The target was EspC, an excreted virulence factor of the type VII (ESX) system from Micromonospora: MTSLETEAMRKAGQTISADAKSFADTVLPRIAALTLPRDAFPMFAWNLPDDYERVRQGVDDVAAALQKTMDSIGTALTTIATHYEEQERVRGENFTYQD

The starting binder was an 81-residue miniprotein: SKNLIKTIKNIKKVIKLTILILDVLDGLENGDSAEKINKIQDKADKILNDADKKEPATKGSVKKAAGNFEVLKKIQKALQQ

Structure prediction before any mutation:
């Protein structure tokens, strides 16, 4: 892997981590704006506010899981880039004075 | 590299599904027509059908989104029958 490819991989990792934050910032205000109260439901459907709350919590759970997945991918790409940089550093030491 | 492309494509689908869940919830709260909400649900069903349900990094999120839409259909049916 070239140093140019390693740089691109590191930047992709940083971009995905930033996108995770941007996604959460988009979703969280919309979740907070969901305020359908129990008395908005008709009497024959009095148990539906609990189902509504489960979906609201489920959206929050999906957003959190997705953010974690995106952060994990960003970290993995950064780690792989560091690994290839270390391999190139070791090869360079065999031919030239290091530091 | 091909596995990463598949994961990113699935992530984009889960993002779309998350937004559509919120769109259904907003529509129910605002009293949008059954026709309008059904269109959102149909769009979500298409994305769920296309999503990779076995992709290791995102399959849990896809399954959770599908469950959310099943509950939303139940709520819609009860409110808009």
């Amino acid at each position: 892997m070239t140093s140019l490819e390693t740089e691109a991989m590191r930047k992709a990792g940083q971009t995905i981590s930033a996108d995770a934050k941007s996604f959460a910032d988009t979703v969280l205000p919309r979740i907070a704006a969901l305020t359908l109260p129990r008395d908005a439901f008709p009497m024959f459907a009095w148990n539906l506010p609990d189902d509504y709350e489960r979906v609201r919590q489920g959206v929050d759970d999906v957003a959190a899981a997705l953010q974690k997945t995106m952060d994990s991918i960003g970290t993995a790409l950064t780690t792989i880039a560091t690994h290839y940089e270390e391999q190139e550093r070791v090869r360079g030491e065999n031919f030239t004075y290091q530091d | 590299s091909k596995n990463l492309i598949k994961t990113i494509k699935n992530i984009k689908k889960v993002i779309k599904l998350t937004i559509l869940i919120l769109d259904v919830l907003d529509g129910l709260e605002n009293g949008d027509s059954a026709e309008k909400i059904n269109k959102i649900q149909d769009k979500a069903d298409k994305i769920l059908n296309d999503a990779d349900k076995k992709e290791p990094a995102t399959k849990g999120s896809v399954k959770k989104a599908a469950g959310n839409f099943e509950v939303l259909k139940k709520i819609q049916k009860a409110l808009q029958q």

The site was a long, mostly helical and largely hydrophobic surface. The binder's first helix ran from the target's Leu77 and Ile16, past Met70, Leu66 and Phe23, to Arg30, Leu34 and Tyr52. Its third helix lay alongside, covering the target's Val62, Val55, Leu48 and Phe41 and forming salt bridges with Asp61 and Asp51. All structures and binding outcomes here were computed, and none was checked by experiment.

With leucine in place of the binder's Ile15, the predicted hold on the target was neither firmer nor looser than that of the starting parent sequence. Both isomers lay against the target's Phe23 and Leu66, and leucine also reached Met70. Small contact gains nearby came with a loss at the far end of the helix, and isoleucine stayed.

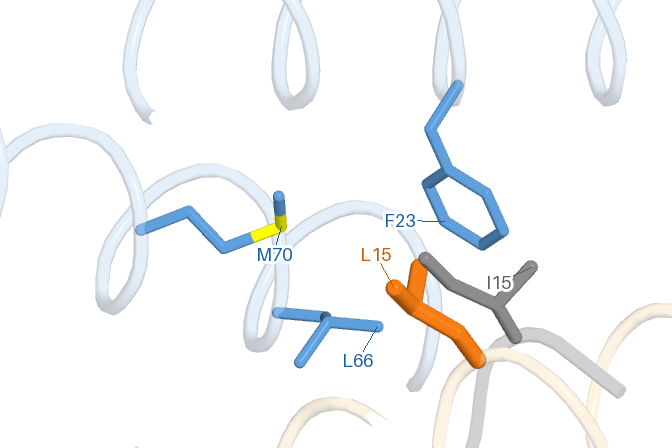
Leucine (orange) in place of the binder's Ile15 (gray), with the target's Phe23, Leu66 and Met70 in blue. Here and below, any dashes link polar atoms that lie close in one sampled model; the text counts only contacts that most of the models share.

Lysine in place of Leu72, with threonine in place of Ile75, was estimated to diminish binding. These third-helix residues had covered the target's Val55, Asp51 and Tyr52, and the new design could not be placed reliably. Polar groups probably suited this patch poorly, though neither replacement was tested alone.

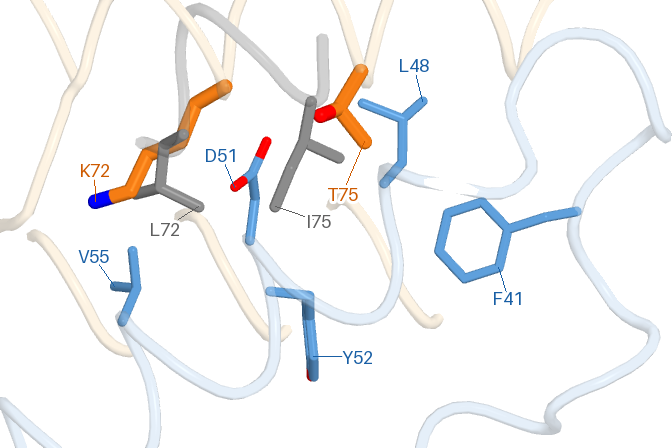
Lysine and threonine in place of Leu72 and Ile75, near the target's Asp51, Tyr52 and Val55.

A design with glutamine in place of Ile21 and phenylalanine in place of Asp26 was indistinguishable from the parent sequence in predicted binding. Glutamine kept the contact with the target's Val59. Phenylalanine traded a salt bridge to the target's Arg30 for packing against Arg30, Ala33 and Leu34, perhaps an even exchange. Neither was kept.

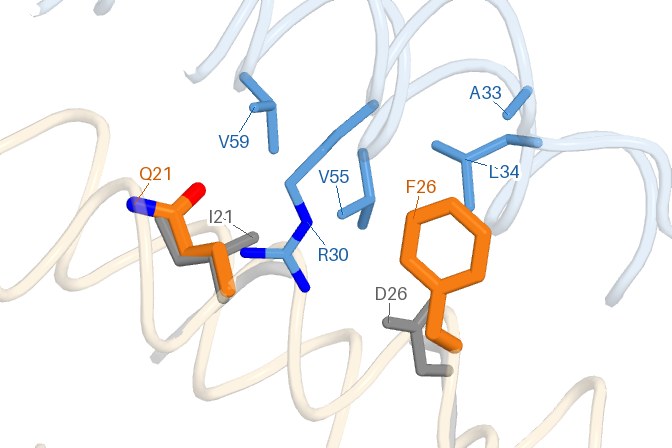
Glutamine and phenylalanine in place of Ile21 and Asp26, with the target's Arg30, Ala33, Leu34 and Val59.

Valine in place of Ile8 was neutral for modelled binding and was not retained. The shorter side chain only grazed the target's Ile16, where isoleucine had rested, suggesting that little depended on that fit.

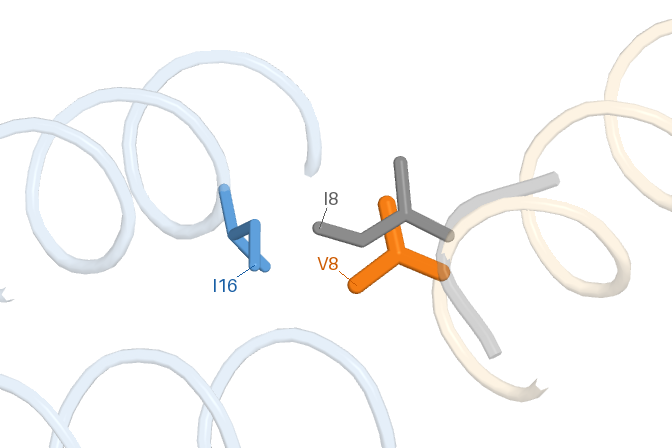
Valine in place of Ile8, beside the target's Ile16.

With arginine in place of Leu4, the complex was predicted to form about as readily. Leucine had leaned on the target's Leu77, whereas arginine skimmed Ala76, Leu77 and Ile80. This end of the helix seemed peripheral enough to tolerate a charge, but leucine stayed.

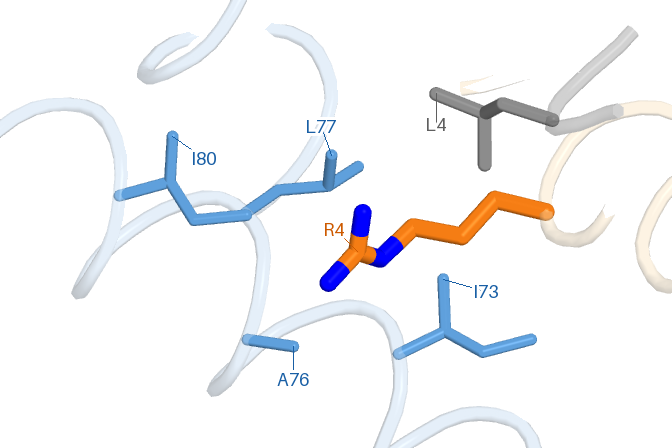
Arginine in place of Leu4, near the target's Ala76, Leu77 and Ile80.

Phenylalanine in place of Leu25, with lysine in place of Leu72, gave a lower expected affinity. Both leucines had met the target's Val55, the first also touching Leu34 and Tyr52, and no dependable binding arrangement remained. Both designs carrying Lys72 had now lost their placement, which cast suspicion on the charge without isolating it.

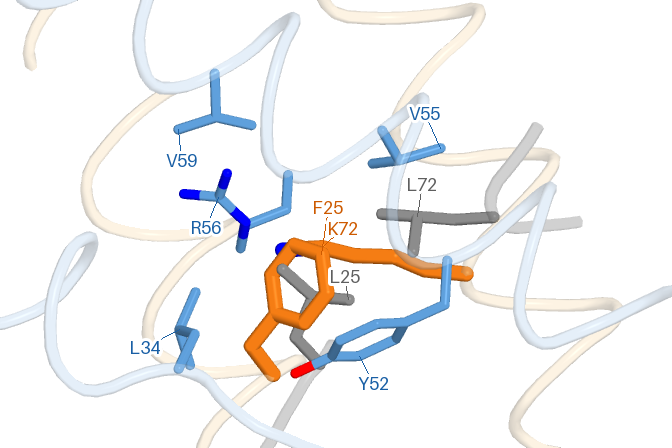
Phenylalanine and lysine in place of Leu25 and Leu72, with the target's Leu34, Tyr52 and Val55.

Glutamine in place of Leu22, with leucine in place of Asp26, loosened the predicted hold. The binder's Leu22 had sat among the target's Val27, Arg30 and Val59, while Asp26 paired with that arginine. The new complex was too uncertain to interpret, but adding polarity between the valines or removing the salt bridge could have contributed.

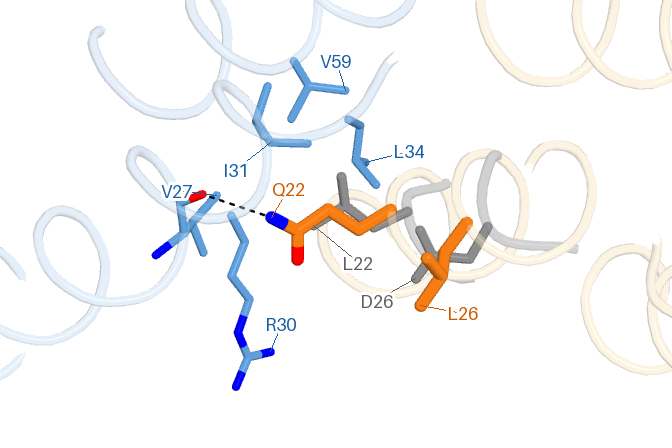
Glutamine and leucine in place of Leu22 and Asp26, with the target's Val27, Arg30 and Val59.

Tryptophan in place of Leu22 was estimated to weaken binding. Again the binder found no convincing position. The rigid double ring may have been too large for the space leucine occupied between the target's Val27, Arg30 and Val59.

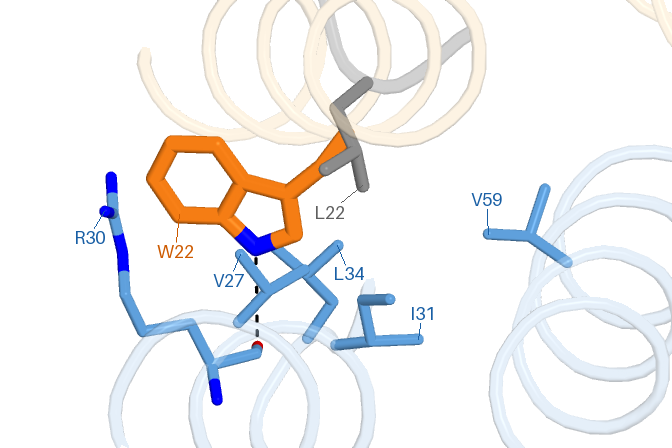
Tryptophan in place of Leu22, near the target's Val27, Arg30, Ile31 and Val59.

Lysine in place of Ile15 proved superior in predicted binding and entered the parent sequence. It kept the contacts with the target's Phe23 and Leu66 and added Met70, while the binder's Lys64 left the target's Val62. Lysine can lay its methylene chain across a hydrophobic surface with its charge in water. Leucine had reached the same residues without benefit, however, so contacts alone did not explain the gain.

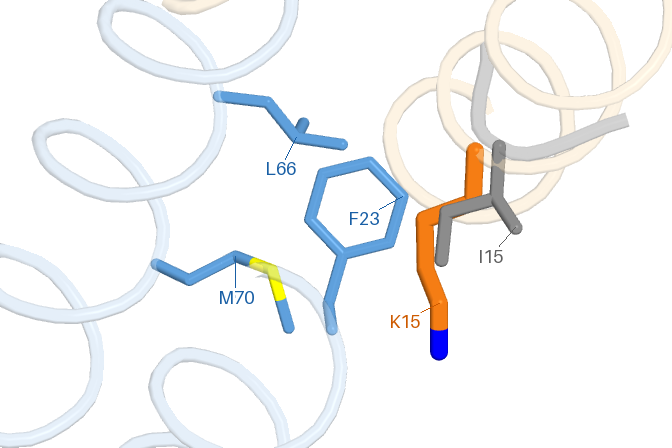
Lysine in place of Ile15, with the target's Phe23, Leu66 and Met70.

Tyrosines in place of both Thr18 and Leu22 were neutral for computed binding and were not kept. Tyr18 extended from the target's Phe23 to Val59 and Val62, and Tyr22 exchanged the target's Val27 and Val59 for Leu34. Meanwhile the binder's Ile11 and Lys15 lost the target's Leu66, and the lysine also lost Met70, so gains and losses may have cancelled.

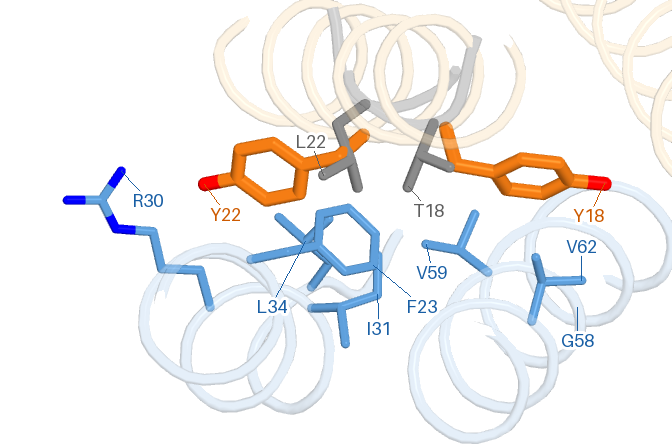
Tyrosines in place of Thr18 and Leu22, with the target's Phe23, Arg30, Leu34, Val59 and Val62.

With valine in place of Lys15, the complex was predicted to form less readily. Valine retained only the target's Phe23, apparently too short to reach Leu66 and Met70, and the binder's Ile11 also came away from Leu66.

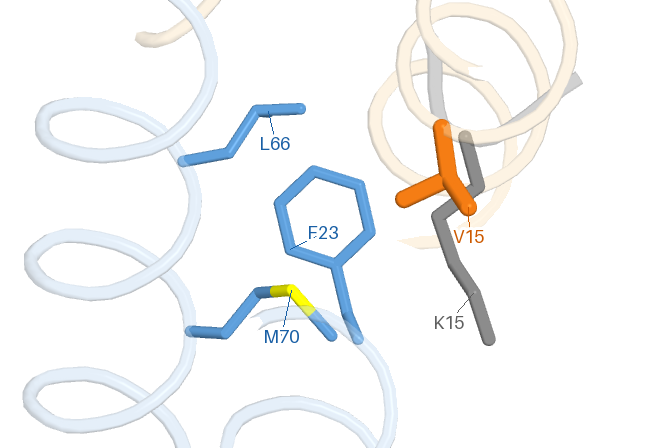
Valine in place of Lys15, with the target's Phe23, Leu66 and Met70.

Tyrosine in place of Lys15 lowered the expected affinity. Despite its size, it too kept the target's Phe23 while giving up Leu66 and Met70, suggesting that shape and flexibility mattered as well as length.

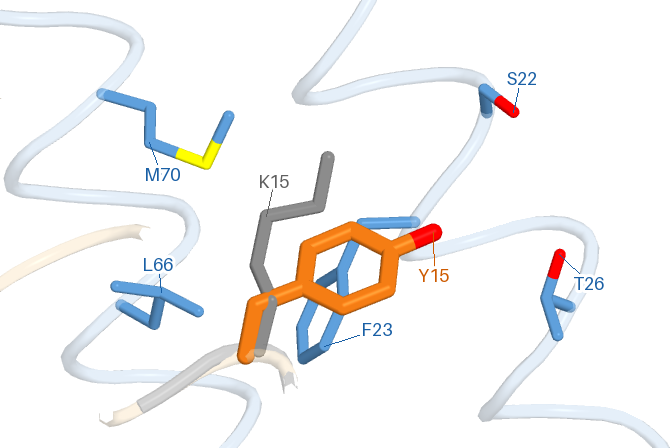
Tyrosine in place of Lys15, near the target's Phe23, Leu66 and Met70.

Methionine in place of Leu25, with glutamate in place of Asp26, made the predicted hold far firmer, and both were carried forward. Methionine kept the target's Leu34, Tyr52 and Val55 and added Arg56, while glutamate preserved the salt bridge to Arg30. A turn further along, the binder's Glu29 now lay against the target's Leu34 and Tyr52 and hydrogen-bonded to the tyrosine. The longer, flexible side chains may have let this end of the helix seat better, but their contributions could not be separated.

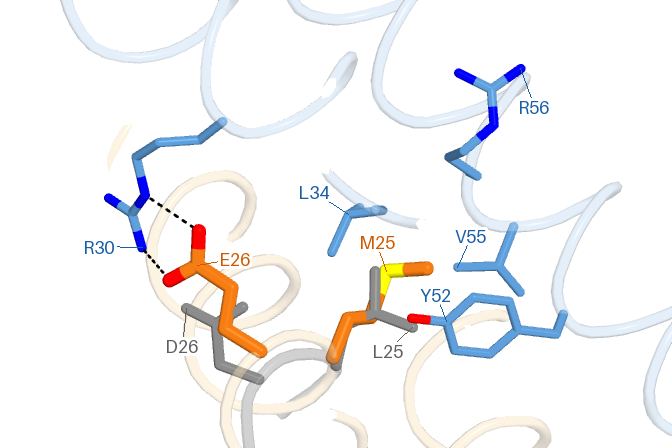
Methionine and glutamate in place of Leu25 and Asp26, with the target's Arg30, Leu34, Tyr52, Val55 and Arg56.

Tryptophan in place of Lys15, with valine in place of Asn68, was estimated to diminish binding. Tryptophan kept lysine's partners and added the target's Asp19, while binder position 68 shifted from the target's Val55 to Gly58. The contacts offered no clear explanation, and either replacement could have been responsible.

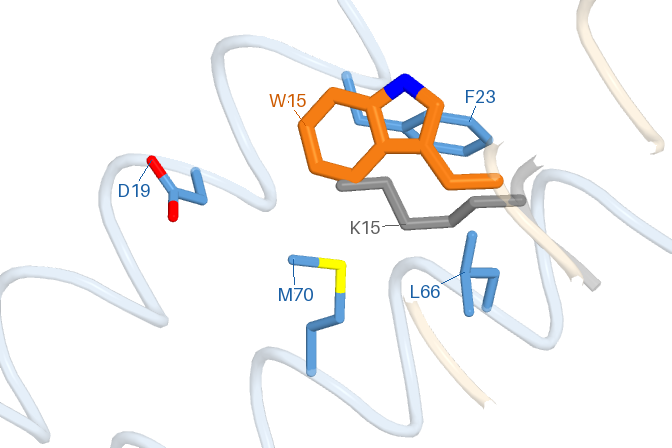
Tryptophan in place of Lys15, with the target's Asp19, Phe23, Leu66 and Met70.

A design with leucines in place of Ile8 and Ala65 was superior in modelled binding and became the parent sequence. Leu8 rested on the target's Ile16, which isoleucine by then only brushed. On the third helix, Leu65 reached the target's Val62, where alanine had made no lasting contact, and the binder's Ser61 joined it. Fuller hydrophobic coverage at either spot could have accounted for the gain.

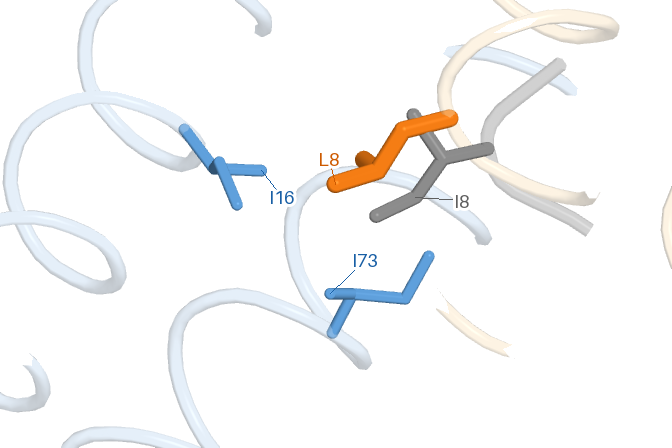
Leucine in place of Ile8, with the target's Ile16 and Ile73.

Glutamates in place of Ile19 and Lys74 were neutral for predicted binding and were not retained. Position 19 only skirted the target's Arg30 before and after, and position 74 eased away from the target's Leu48. Both probably lay on the rim, where a charge could stay solvated.

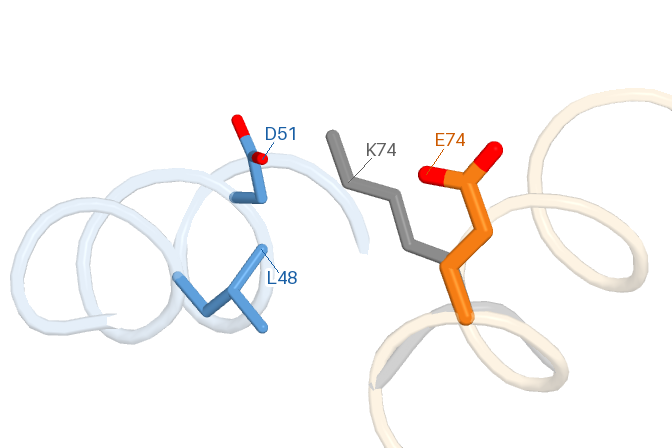
Glutamate in place of Lys74, near the target's Leu48 and Asp51.

With leucine in place of Ala57 and arginine in place of Lys74, the modelled complex formed about as readily, leaving the parent sequence unchanged. The leucine, in a binder loop, made fuller contact with the target's Thr69, while arginine met Leu48 only lightly. These edge contacts seemed to matter little.

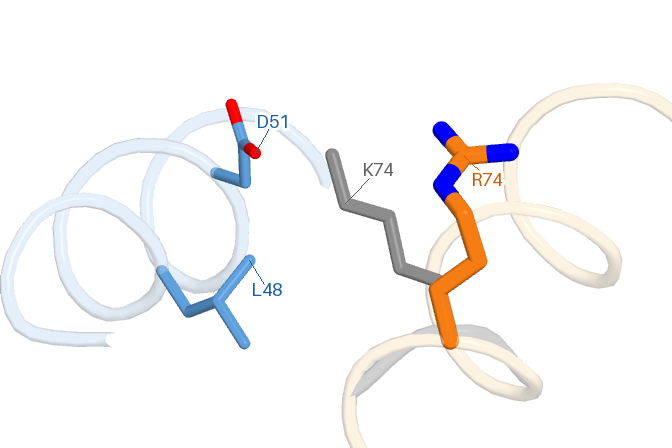
Arginine in place of Lys74, near the target's Leu48 and Asp51.

Phenylalanine in place of Met25, with leucine in place of Glu29, gave a lower expected affinity. Both new side chains reached the target's Trp46, but position 25 lost its backbone hydrogen bond to the target's Tyr52. Gone too were Glu29's hydrogen bonds to that tyrosine and to the backbone of the target's Thr35, and the binder's Leu72 and Ile75 drew away from Tyr52. New hydrophobic contact apparently could not make up for this network.

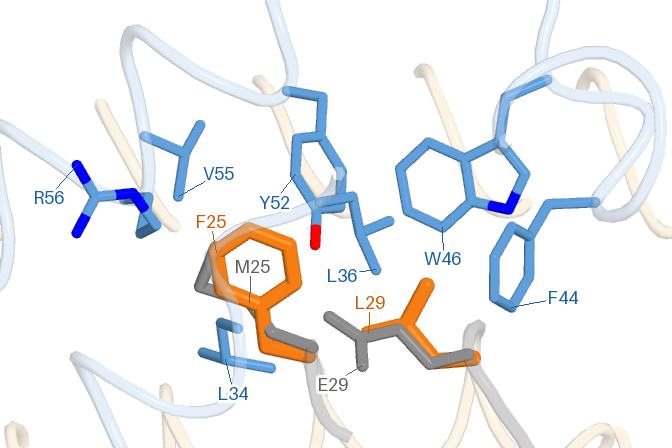
Phenylalanine and leucine in place of Met25 and Glu29, with the target's Leu34, Trp46, Tyr52 and Arg56.

Valine in place of Leu22, with glutamate in place of Lys64, left the predicted hold about the same, and neither was kept. Valine retained the target's Arg30 and Ile31 but lost Val27 and Val59. Glutamate stayed against the target's Gly58 and Val62 without the salt bridge to Asp61. The contacts did not reveal why these losses cost so little.

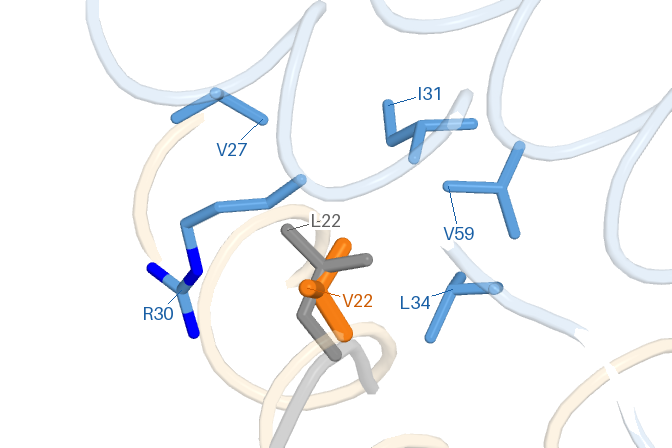
Valine in place of Leu22, with the target's Val27, Arg30, Ile31 and Val59.

The best design carried Leu8, Lys15, Met25, Glu26 and Leu65, and was predicted to bind far better than the start: SKNLIKTLKNIKKVKKLTILILDVMEGLENGDSAEKINKIQDKADKILNDADKKEPATKGSVKKLAGNFEVLKKIQKALQQ

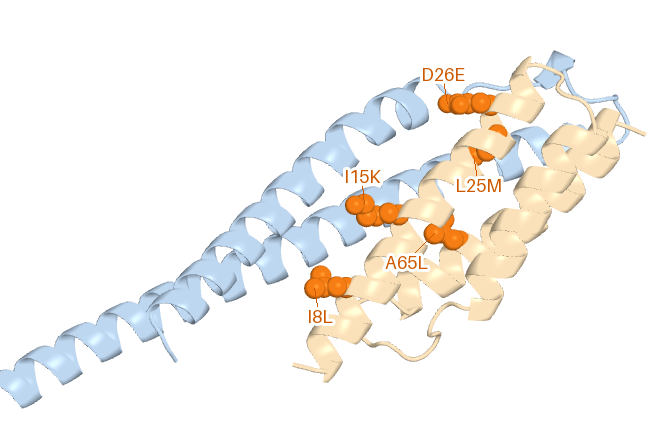
The whole final complex, with the target pale blue, the binder pale orange and the side chains that differ from the start as orange spheres.

The predictions favored a mostly aliphatic binder face with polar anchors near the end of its first helix. The largest gain came with methionine at 25, against the target's Leu34, Tyr52, Val55 and Arg56, together with glutamate at 26, paired with Arg30. Beside them, the binder's Glu29 supplied hydrogen bonds to the target's Tyr52 and Thr35. Lysine was the preferred side chain at 15, spanning the target's Phe23, Leu66 and Met70, and leucines at 8 and 65 were favored as a pair over the target's Ile16 and Val62. Leucine suited position 22, although valine and tyrosine were tolerated in combinations, and positions 72 and 75 seemed best left hydrophobic.

The predictions disfavored tryptophan at binder position 22 and valine or tyrosine at 15. On the weaker evidence of paired replacements, they also argued against tryptophan at 15, glutamine at 22, phenylalanine at 25, leucine at 29 and polar side chains at 72 and 75. Binder positions 4, 19, 57 and 74 accepted quite different chemistry with little predicted effect.